# Tuning an antibody Fv against a Marinobacter GGDEF domain

The target is a GGDEF domain-containing protein from an unclassified Marinobacter. The site spans helical residues, including Arg45, Lys77 and the stretch from Lys171 to Gly186, along with strand and loop residues around Asp72 and from Leu112 to Glu116.

Target sequence: MLKVRNGKSQERLVFVLRDDSARRRENERLSWEASHDPLTQLLNRRAFGLGLDKALLEAGQNKVATVMCLIDLDHFKPVNDKGGHLTGDELLRRLADLLRQTVRQSDTVARLGGDEFGILLPSCGMECAEALAERIRAGIEVLVVEHEGEDYSVTASIGLAQINPTDTSTKAIMARADEGSYLAKGRGRNQVVLMSGA

Starting Fv: VH: EVKLVESGGGLVKPGGSLKLSCAASGFTFSDYWMSWVRQSPEKRLEWVAEVNQDGSEKYYPDTVTGRFTISRDNAKNILYLEMSSLRSEDTAMYYCTRNHRPDSDGSYFGYWGQGTLVTVSA VL: DILLTQSPASLSASVGETVTITCRASENVGNKVAWYQQKQGKSPQLLVYNGFYDAEGVPSRFSGSGSDTQFSLKINTLQPEDFGTYYCQHFYDYPTTFGGGTKLEIK

Structure prediction before any mutation:
């Protein structure tokens, strides 16, 4: 029996601190999983969409020049088919590291799914965005993953779309950047295509 | 605006031949892969042909391989489908489509024409 | 060939309801699925591609989800113009194939 004596009444409230660390860690894990890709730890598609919503709103309010960059890997399916899924996964992880090392702290970098990545470049006009996209393209081109004595590599087809205050939706911006990557593939892959705005 | 207008459909007897055309406008035709997709009387959709930007790569499902030939004329902005050895099961509405082809072995179809009807009947 | 199985084959709903249409692939197709709407007497029109991206001009009440073998199209707060037939399509490998369709009718 614990007893508090009158002569010790000012002693001490013994607060039994309940350790909430496990509950906080679980809540933080759930929040992270809701916004991040489990393979690469980049932002996921949902978080990218929220970032794009914000960028469009800011374009209308502050006239901030934001560019969306869509990266679509060339020949990624054969890497999985010939090197196995673990090889493809390692390539995606190394690509994610390259993207993190190349972008600024203010930039948004996400994996949109499969072999597609998105970047938002605030306060960056099309010339600035083209220079960054070309650095990314060149970095991807020389990236190599080895598996069982074989080297696996990809290139990237990259579309750039400027976010304008006159854009009617983030869907239009996404479609314009995606069309850029599609045109890059048709023009020989491994290149950057700049799309005019709405 | 993107416009795709098909023509050349009609009634043909089994074993016969037909050539469909699709006139394209509102975009740089030579930048895009193009396809033909058909819809049967039962409303089932089936992709039947695809061609790359310069016409050098052509793809078909087994259901039409050897009988159908896709081609394009980039100077005139026209997509073609030559159909031969036609069968009753080829009866369908034939749609011309402008494709998106990500890094995969297939396309999704962003823009569709109004279609042209091909009926194969004795 | 990859088979797509749509459910349900037909569906009756009222204006203002929320409905979900599903598409199951016989093999893993990643996110390489598209959805189309076809109104009576018209050609199909693209709604969703790569499992998630809405096509230009598509109302925000349409949303795609899913991956690998299980995909859904959700239509929030149905409008009169949403009645018609919906198709899923994979574009992971040749031949690209379509689901059998889901006819959405007014109740």
């Amino acid at each position: 029996m614990l007893k508090v004596r009158n002569g010790k009444s000012q002693e001490r409230l013994v607060f039994v601190l309940r350790d909430d660390s496990a509950r906080r860690r679980e809540n933080e894990r759930l929040s992270w999983e809701a916004s991040h890709d489990p393979l690469t730890q980049l932002l996921n598609r949902r978080a990218f969409g929220l970032g794009l919503d914000k960028a469009l709103l800011e374009a209308g309010q502050n006239k901030v020049a934001t560019v969306m960059c869509l990266i679509d890997l060339d020949h990624f399916k054969p890497v999985n088919d010939k090197g196995g899924h673990l090889t493809g996964d390692e390539l995606l992880r190394r690509l994610a590291d390259l993207l993190r090392q190349t972008v600024r702290q203010s930039d948004t970098v996400a994996r949109l799914g499969g072999d597609e990545f998105g970047i938002l470049l605030p306060s960056c006009g099309m010339e600035c965005a083209e220079a960054l996209a070309e650095r990314i393209r060149a970095g991807i081109e020389v990236l190599v993953v080895e598996h069982e004595g074989e080297d696996y590599s990809v290139t990237a087809s990259i579309g750039l779309a400027q976010i304008n205050p006159t854009d009617t939706s983030t869907k239009a911006i996404m479609a314009r950047a995606d069309e850029g990557s599609y045109l890059a593939k048709g023009r020989g892959r491994n290149q950057v295509v700049l799309m005019s705005g709405a | 605006e993107v416009k795709l207008v098909e023509s050349g459909g009609g009634l043909v007897k089994p074993g016969g031949s037909l050539k469909l055309s699709c006139a394209a406008s509102g975009f740089t035709f030579s930048d895009y892969w193009m396809s033909w997709v058909r819809q049967s009387p039962e409303k089932r959709l089936e992709w039947v042909a695809e061609v790359n930007q310069d016409g050098s790569e052509k793809y078909y499902p087994d259901t039409v391989t050897g009988r159908f030939t896709i081609s394009r004329d980039n100077a005139k902005n026209i997509l073609y489908l030559e159909m031969s050895s036609l069968r009753s099961e080829d009866t369908a509405m034939y749609y011309c489509t402008r494709n998106h082809r990500p890094d995969s072995d297939g396309s999704y179809f962003g823009y569709w024409g109004q279609g042209t009807l091909v009926t194969v009947s004795a | 060939d990859i088979l797509l199985t749509q459910s349900p084959a037909s569906l009756s709903a009222s204006v203002g309801e929320t409905v979900t249409i599903t598409c199951r692939a016989s093999e893993n197709v990643g996110n390489k699925v598209a959805w189309y709407q076809q109104k009576q007497g018209k050609s199909p029109q693209l709604l969703v591609y790569n499992g998630f991206y809405d096509a230009e001009g598509v109302p925000s009440r349409f949303s795609g989800s899913g991956s690998d073998t299980q995909f859904s199209l959700k239509i929030n707060t149905l409008q009169p113009e949403d009645f018609g037939t919906y198709y899923c399509q994979h574009f992971y490998d040749y031949p690209t194939t379509f689901g059998g369709g889901t006819k959405l009718e007014i109740k």

All structures and binding effects here are computed rather than measured. Binder residues are marked HC (heavy chain) or LC (light chain) and numbered sequentially along each chain; unmarked residues belong to the target. Each step mutates the parent, the best design so far.

## Step 1: HC p.Asn99Asp and LC p.Tyr92Pro

These mutations fall in CDR-H3 and CDR-L3. The starting Fv has no reliable placement on the target, so the original contacts are unknown. The pair weakens predicted binding. The mutant cannot be placed either, leaving no structural explanation.

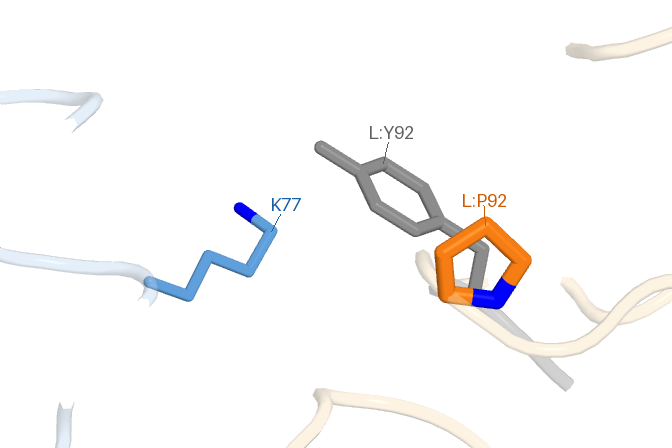
LC p.Tyr92Pro with target Lys77; in close-ups, the old side chain is gray, the new one orange and target residues blue. Here and below, any dashes link polar atoms that lie close in one sampled model; some don't hold up in repeat predictions, and the text doesn't count them.

## Step 2: HC p.Pro102Tyr/p.Asp105Glu and LC p.Tyr53Glu

Two CDR-H3 residues and one in CDR-L2 change, again without known contacts. Compared with the parent, this binder shows a loss of predicted affinity. Its position remains uncertain, and the starting Fv stays the parent.

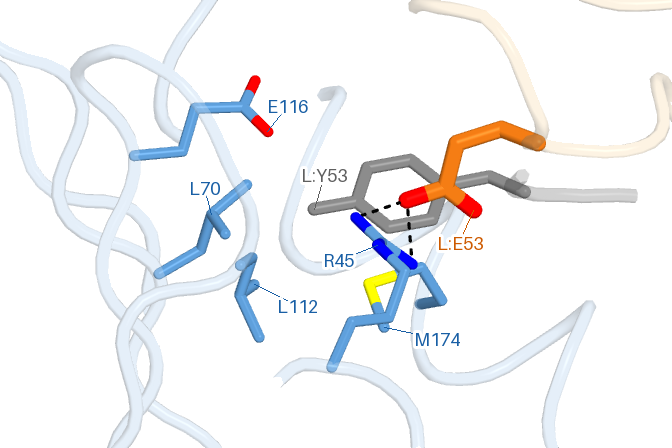
LC p.Tyr53Glu with target Arg45, Leu70, Leu112, Glu116 and Met174.

## Step 3: LC p.Tyr53Trp/p.Asp54Glu

In CDR-L2 of the still unplaced Fv, one ring grows and an acidic side chain lengthens. Modelled binding comes out stronger, and both mutations are kept.

The Fv now has a defined pose. LC Trp53 rests against Arg45, Leu112 and Met174, while LC Glu54 forms a salt bridge with Lys171. A broad indole plausibly suits this largely nonpolar patch, and glutamate offers extra reach, though their contributions cannot be separated.

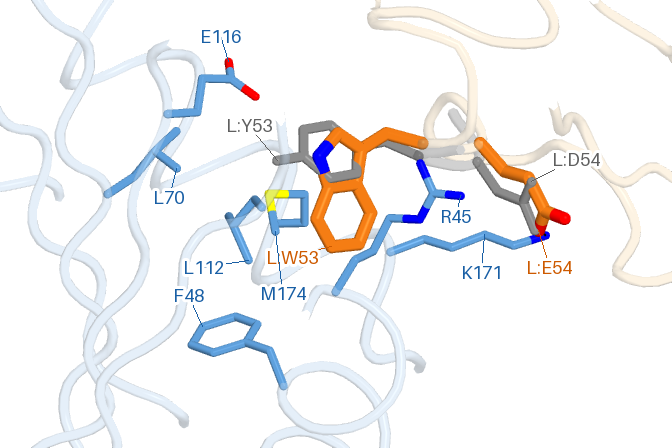
LC p.Tyr53Trp/p.Asp54Glu with target residues including Arg45, Leu112, Lys171 and Met174.

## Step 4: HC p.Gln53His/p.Ser104His

HC Gln53 in CDR-H2 lies against Gly186, and HC Ser104 in CDR-H3 grazes His75. With two histidines, the interface is expected to become neither stronger nor weaker, so the parent stands. HC His53 hydrogen-bonds to the Gly186 backbone, while HC His104 finds no lasting partner.

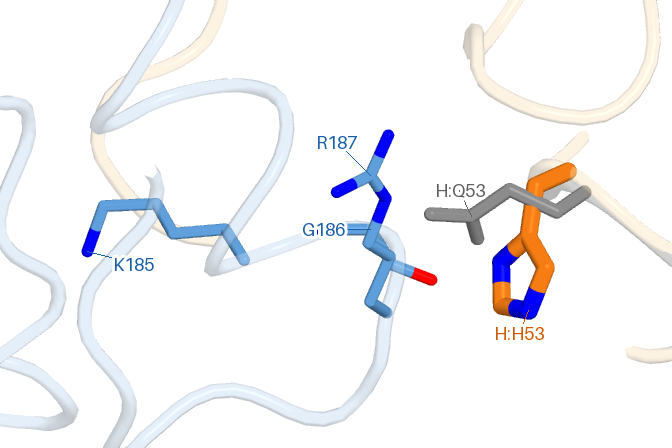
HC p.Gln53His with target Lys185, Gly186 and Arg187.

## Step 5: HC p.Pro102Asp

The backbone of HC Pro102 hydrogen-bonds to Lys185. With aspartate, the binder's predicted hold is essentially unchanged, and proline stays. HC Asp102 contacts Lys185 but also approaches Asp72 and Asp115, so repulsion may cancel any benefit. LC Trp53 also slips off Arg45.

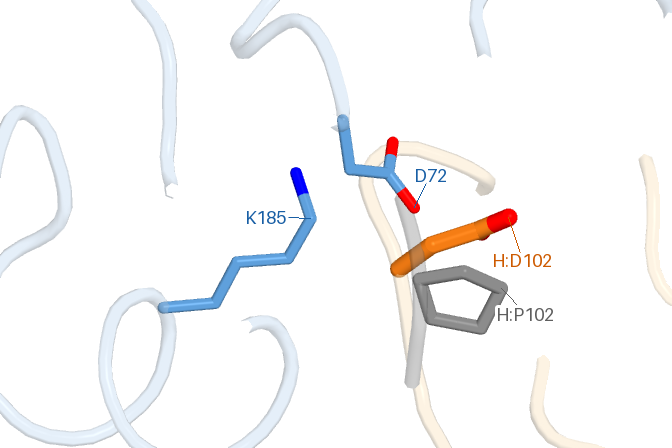
HC p.Pro102Asp with target Asp72 and Lys185.

## Step 6: HC p.His100Gly and LC p.Phe52Trp

HC His100 in CDR-H3 leans on Tyr182, and LC Phe52 in CDR-L2 on Arg45 and Leu112. The mutations greatly strengthen predicted binding and are carried forward.

HC Gly100 makes a backbone hydrogen bond to Tyr182. Its neighbor HC Arg101 gains a salt bridge with Asp178 and contacts with Asp72 and Ser181, suggesting that glycine lets the loop settle closer. LC Trp52 keeps the old packing and adds a hydrogen bond to the Leu112 backbone, which phenylalanine's ring cannot donate. Either mutation, or both, may drive the gain.

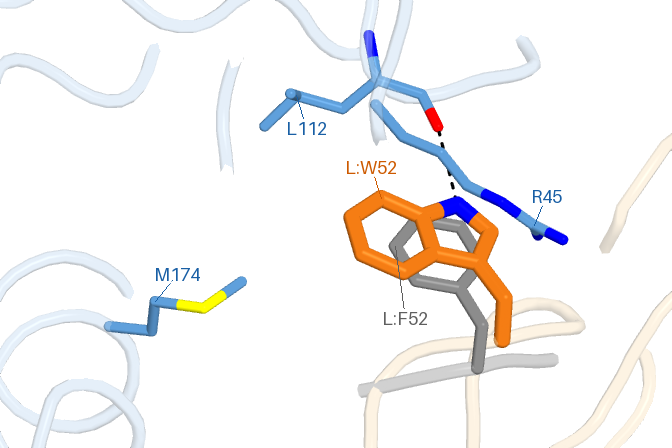
LC p.Phe52Trp with target Arg45, Leu112 and Met174.

## Step 7: HC p.Tyr32Lys

HC Tyr32 in CDR-H1 hydrogen-bonds to Glu179 and touches Tyr182. The mutant shows a gain in predicted affinity and becomes the parent. HC Lys32 still lies against Tyr182 but now forms a salt bridge with Glu179. Because this mutation comes alone, it is good evidence that positive charge suits the position.

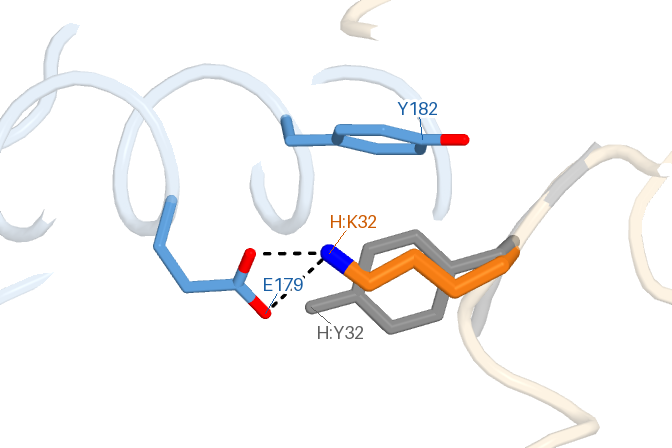
HC p.Tyr32Lys with target Glu179 and Tyr182.

## Step 8: HC p.Asn99Ser and LC p.Trp52Phe/p.Asp93Ser

HC Asn99 bonds to Tyr182 through its backbone, and LC Asp93 in CDR-L3 pairs with Lys77. LC Trp52 covers Arg45, Leu112 and Met174 and bonds to the Leu112 backbone. Modelled binding comes out much weaker, and the mutations are discarded.

HC Ser99 retains its bond, but HC Gly100 and HC Arg101 lose contact with Tyr182. LC Phe52 gives up Met174 and the hydrogen bond, and LC Ser93 loses the salt bridge. Several losses probably add up.

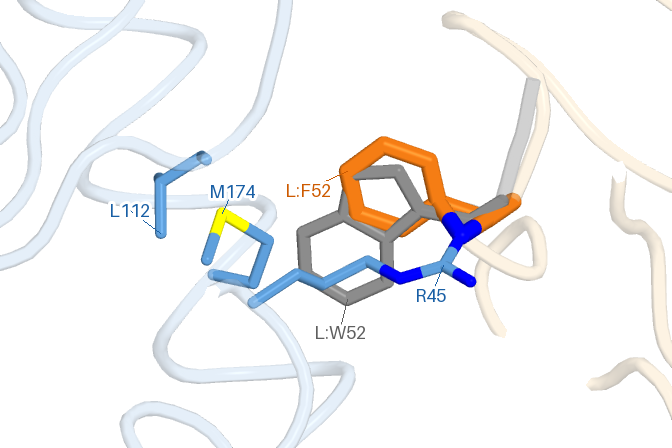
LC p.Trp52Phe with target Arg45, Leu112 and Met174.

## Step 9: HC p.Gly100Ala/p.Asp103Leu

HC Gly100 bonds to Tyr182, while HC Asp103 sits near the like-charged Asp115. The interface is expected to become far weaker, so the parent stands. No dependable pose remains. The loop may need glycine's flexibility, or leucine may fit poorly in these polar surroundings.

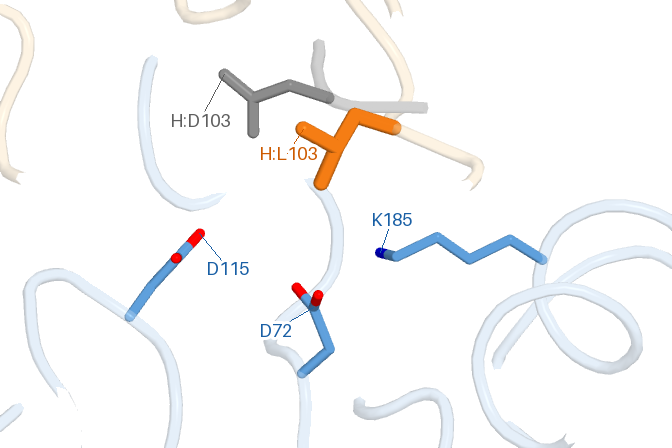
HC p.Asp103Leu with target Asp72, Asp115 and Lys185.

## Step 10: HC p.Lys32Tyr and LC p.Trp52Phe

HC Lys32 pairs with Glu179, and LC Trp52 packs beside Leu112 while bonding to its backbone. With both reverted, the predicted hold loosens sharply, and the parent is retained.

The salt bridge gives way to a hydrogen bond, and LC Phe52 again loses Met174 and the backbone bond. New hydrogen bonds to Gly113 and Glu116 elsewhere do not compensate. The drop exceeds the gain in step 7, suggesting that tryptophan also outperforms phenylalanine here.

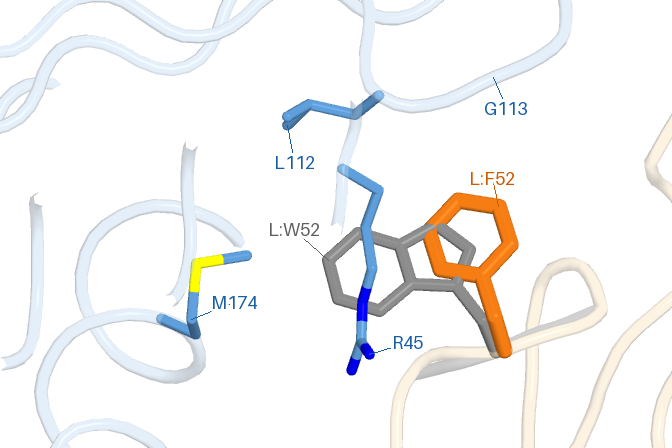
LC p.Trp52Phe with target Arg45, Leu112, Gly113 and Met174.

## Step 11: LC p.Tyr92Glu

LC Tyr92 rests on Lys77. The mutation leaves predicted binding about the same and is not kept. LC Glu92 only brushes the lysine, without forming a salt bridge. Nearby opposite charges evidently need suitable geometry to pair.

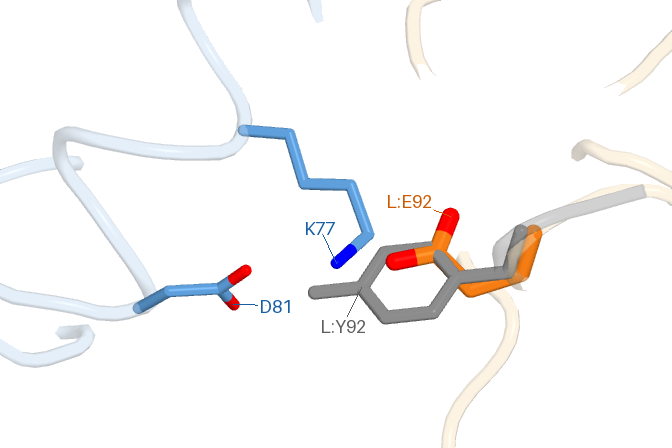
LC p.Tyr92Glu with target Lys77 and Asp81.

## Step 12: HC p.Ser104Arg and LC p.Tyr92Val

Both original residues touch Lys77. The mutant shows a loss of predicted affinity and is set aside. HC Arg104 merely skims Pro78, and LC Val92 hardly reaches Lys77. Since step 11 tolerates reduced contact at LC 92, placing arginine near the positive lysine may be the greater cost.

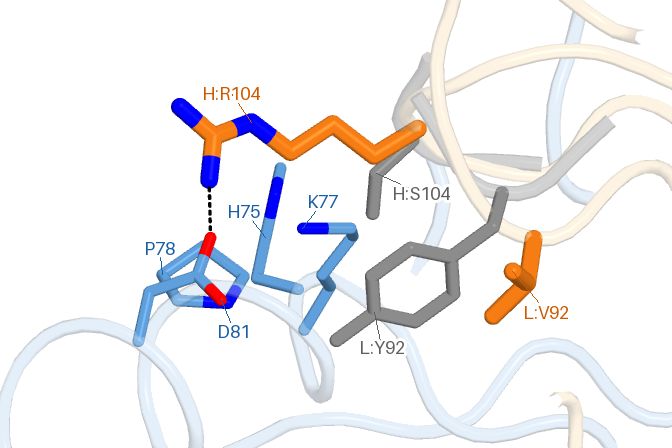
HC p.Ser104Arg and LC p.Tyr92Val with target His75, Lys77, Pro78 and Asp81.

## Step 13: HC p.Ser104Val and LC p.Trp53Asn

HC Ser104 contacts Lys77, and LC Trp53 now covers Leu70 and Met174. Modelled binding comes out weaker, so the parent stands. HC Val104 just grazes His75. LC Asn53 hydrogen-bonds to Arg45, but the indole's packing disappears and LC Trp52 also leaves Met174. One polar bond seems a poor exchange for that nonpolar surface.

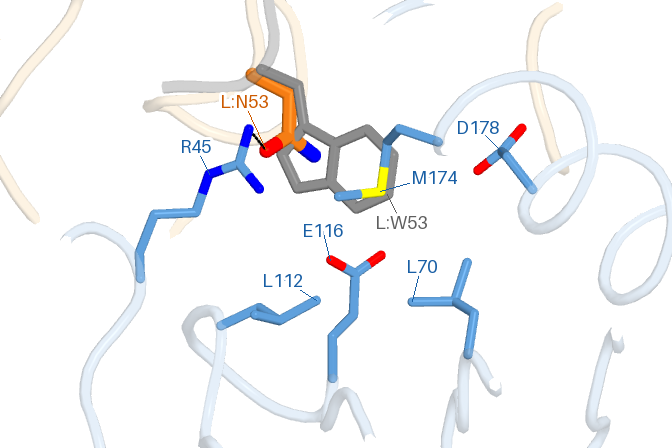
LC p.Trp53Asn with target residues including Arg45, Leu70 and Met174.

## Step 14: HC p.Gln53Ile and LC p.Trp52Asp/p.Asp93Gln

HC Gln53 lightly touches Tyr182 and Gly186. LC Trp52 lies against Arg45, Leu112 and Met174, and LC Asp93 pairs with Lys77. The interface is expected to become stronger, and all three mutations are adopted.

LC Asp52 forms a salt bridge with Arg45, and HC Ile53 packs against Gly186. HC Trp33 gains contacts with Tyr182 and Gly186, and LC Asn31 bonds to Glu116. These gains apparently outweigh losses that include the LC 93 salt bridge and the HC Gly100 hydrogen bond. No single mutation can be credited, but LC 52 seems able to trade tryptophan's contacts for a charge pair.

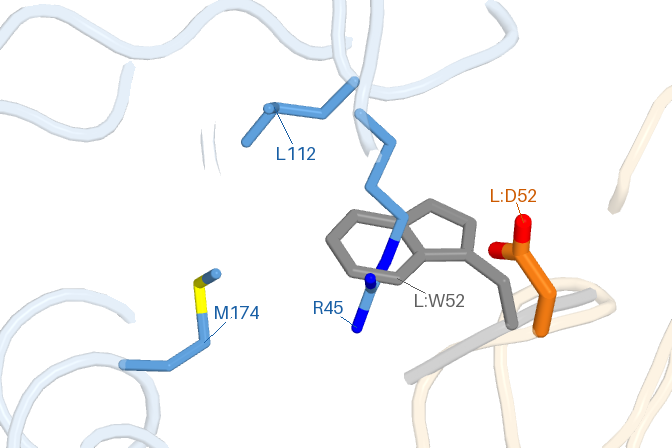
LC p.Trp52Asp with target Arg45, Leu112 and Met174.

## Step 15: HC p.Pro102Thr and LC p.Tyr92Ile

HC Pro102 sits against Tyr182 and Lys185, and LC Tyr92 against Lys77. The predicted hold loosens greatly, and the parent is retained. The mutant cannot be placed reliably, so contacts offer no explanation. Each position has separately tolerated an acidic replacement, so these branched side chains may be the difficulty.

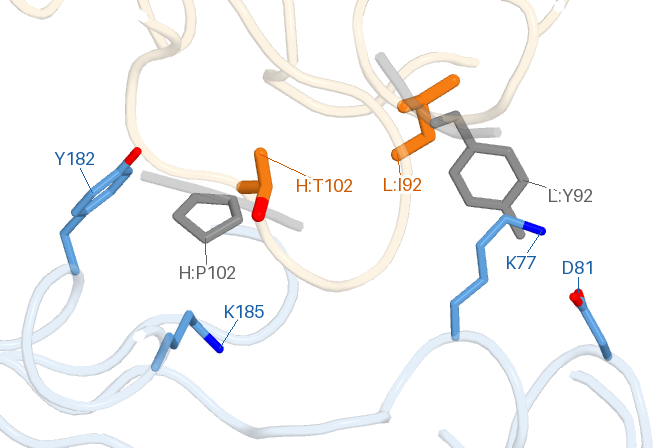
HC p.Pro102Thr and LC p.Tyr92Ile with target Lys77, Asp81, Tyr182 and Lys185.

## What the target wants

The best design comes from step 14, with a confidently modelled interface and far stronger predicted binding than the start. It carries HC p.Tyr32Lys/p.Gln53Ile/p.His100Gly and LC p.Phe52Asp/p.Tyr53Trp/p.Asp54Glu/p.Asp93Gln.

Final Fv: VH: EVKLVESGGGLVKPGGSLKLSCAASGFTFSDKWMSWVRQSPEKRLEWVAEVNIDGSEKYYPDTVTGRFTISRDNAKNILYLEMSSLRSEDTAMYYCTRNGRPDSDGSYFGYWGQGTLVTVSA VL: DILLTQSPASLSASVGETVTITCRASENVGNKVAWYQQKQGKSPQLLVYNGDWEAEGVPSRFSGSGSDTQFSLKINTLQPEDFGTYYCQHFYQYPTTFGGGTKLEIK

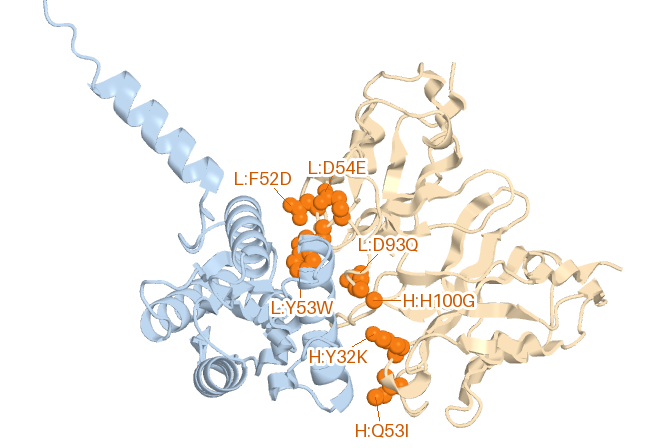
The final complex, with the target pale blue, the binder pale orange and side chains that differ from the start as orange spheres.

The predictions favor positive side chains facing the target's acids: HC Lys32 at Glu179, HC Arg101 among Asp72, Glu116 and Asp178, and LC Lys32 at Asp115 and Glu116. Acids answer its basic residues, with LC Asp52 at Arg45 and HC Asp105 at Lys77. Of these, only HC Lys32 is tested alone.

They also favor a large aromatic at LC 53 over Leu112 and Met174, and close packing by HC Trp33, HC Pro102 and HC Ile53 along the helix from Tyr182 to Gly186, with glycine at HC 100.

Substitutions to avoid, though seen only in combinations, include phenylalanine at LC 52, smaller polar residues at LC 53, arginine or valine at HC 104, and proline, valine or isoleucine at LC 92. Added charge looks most useful where it reaches a partner without crowding charges of its own sign.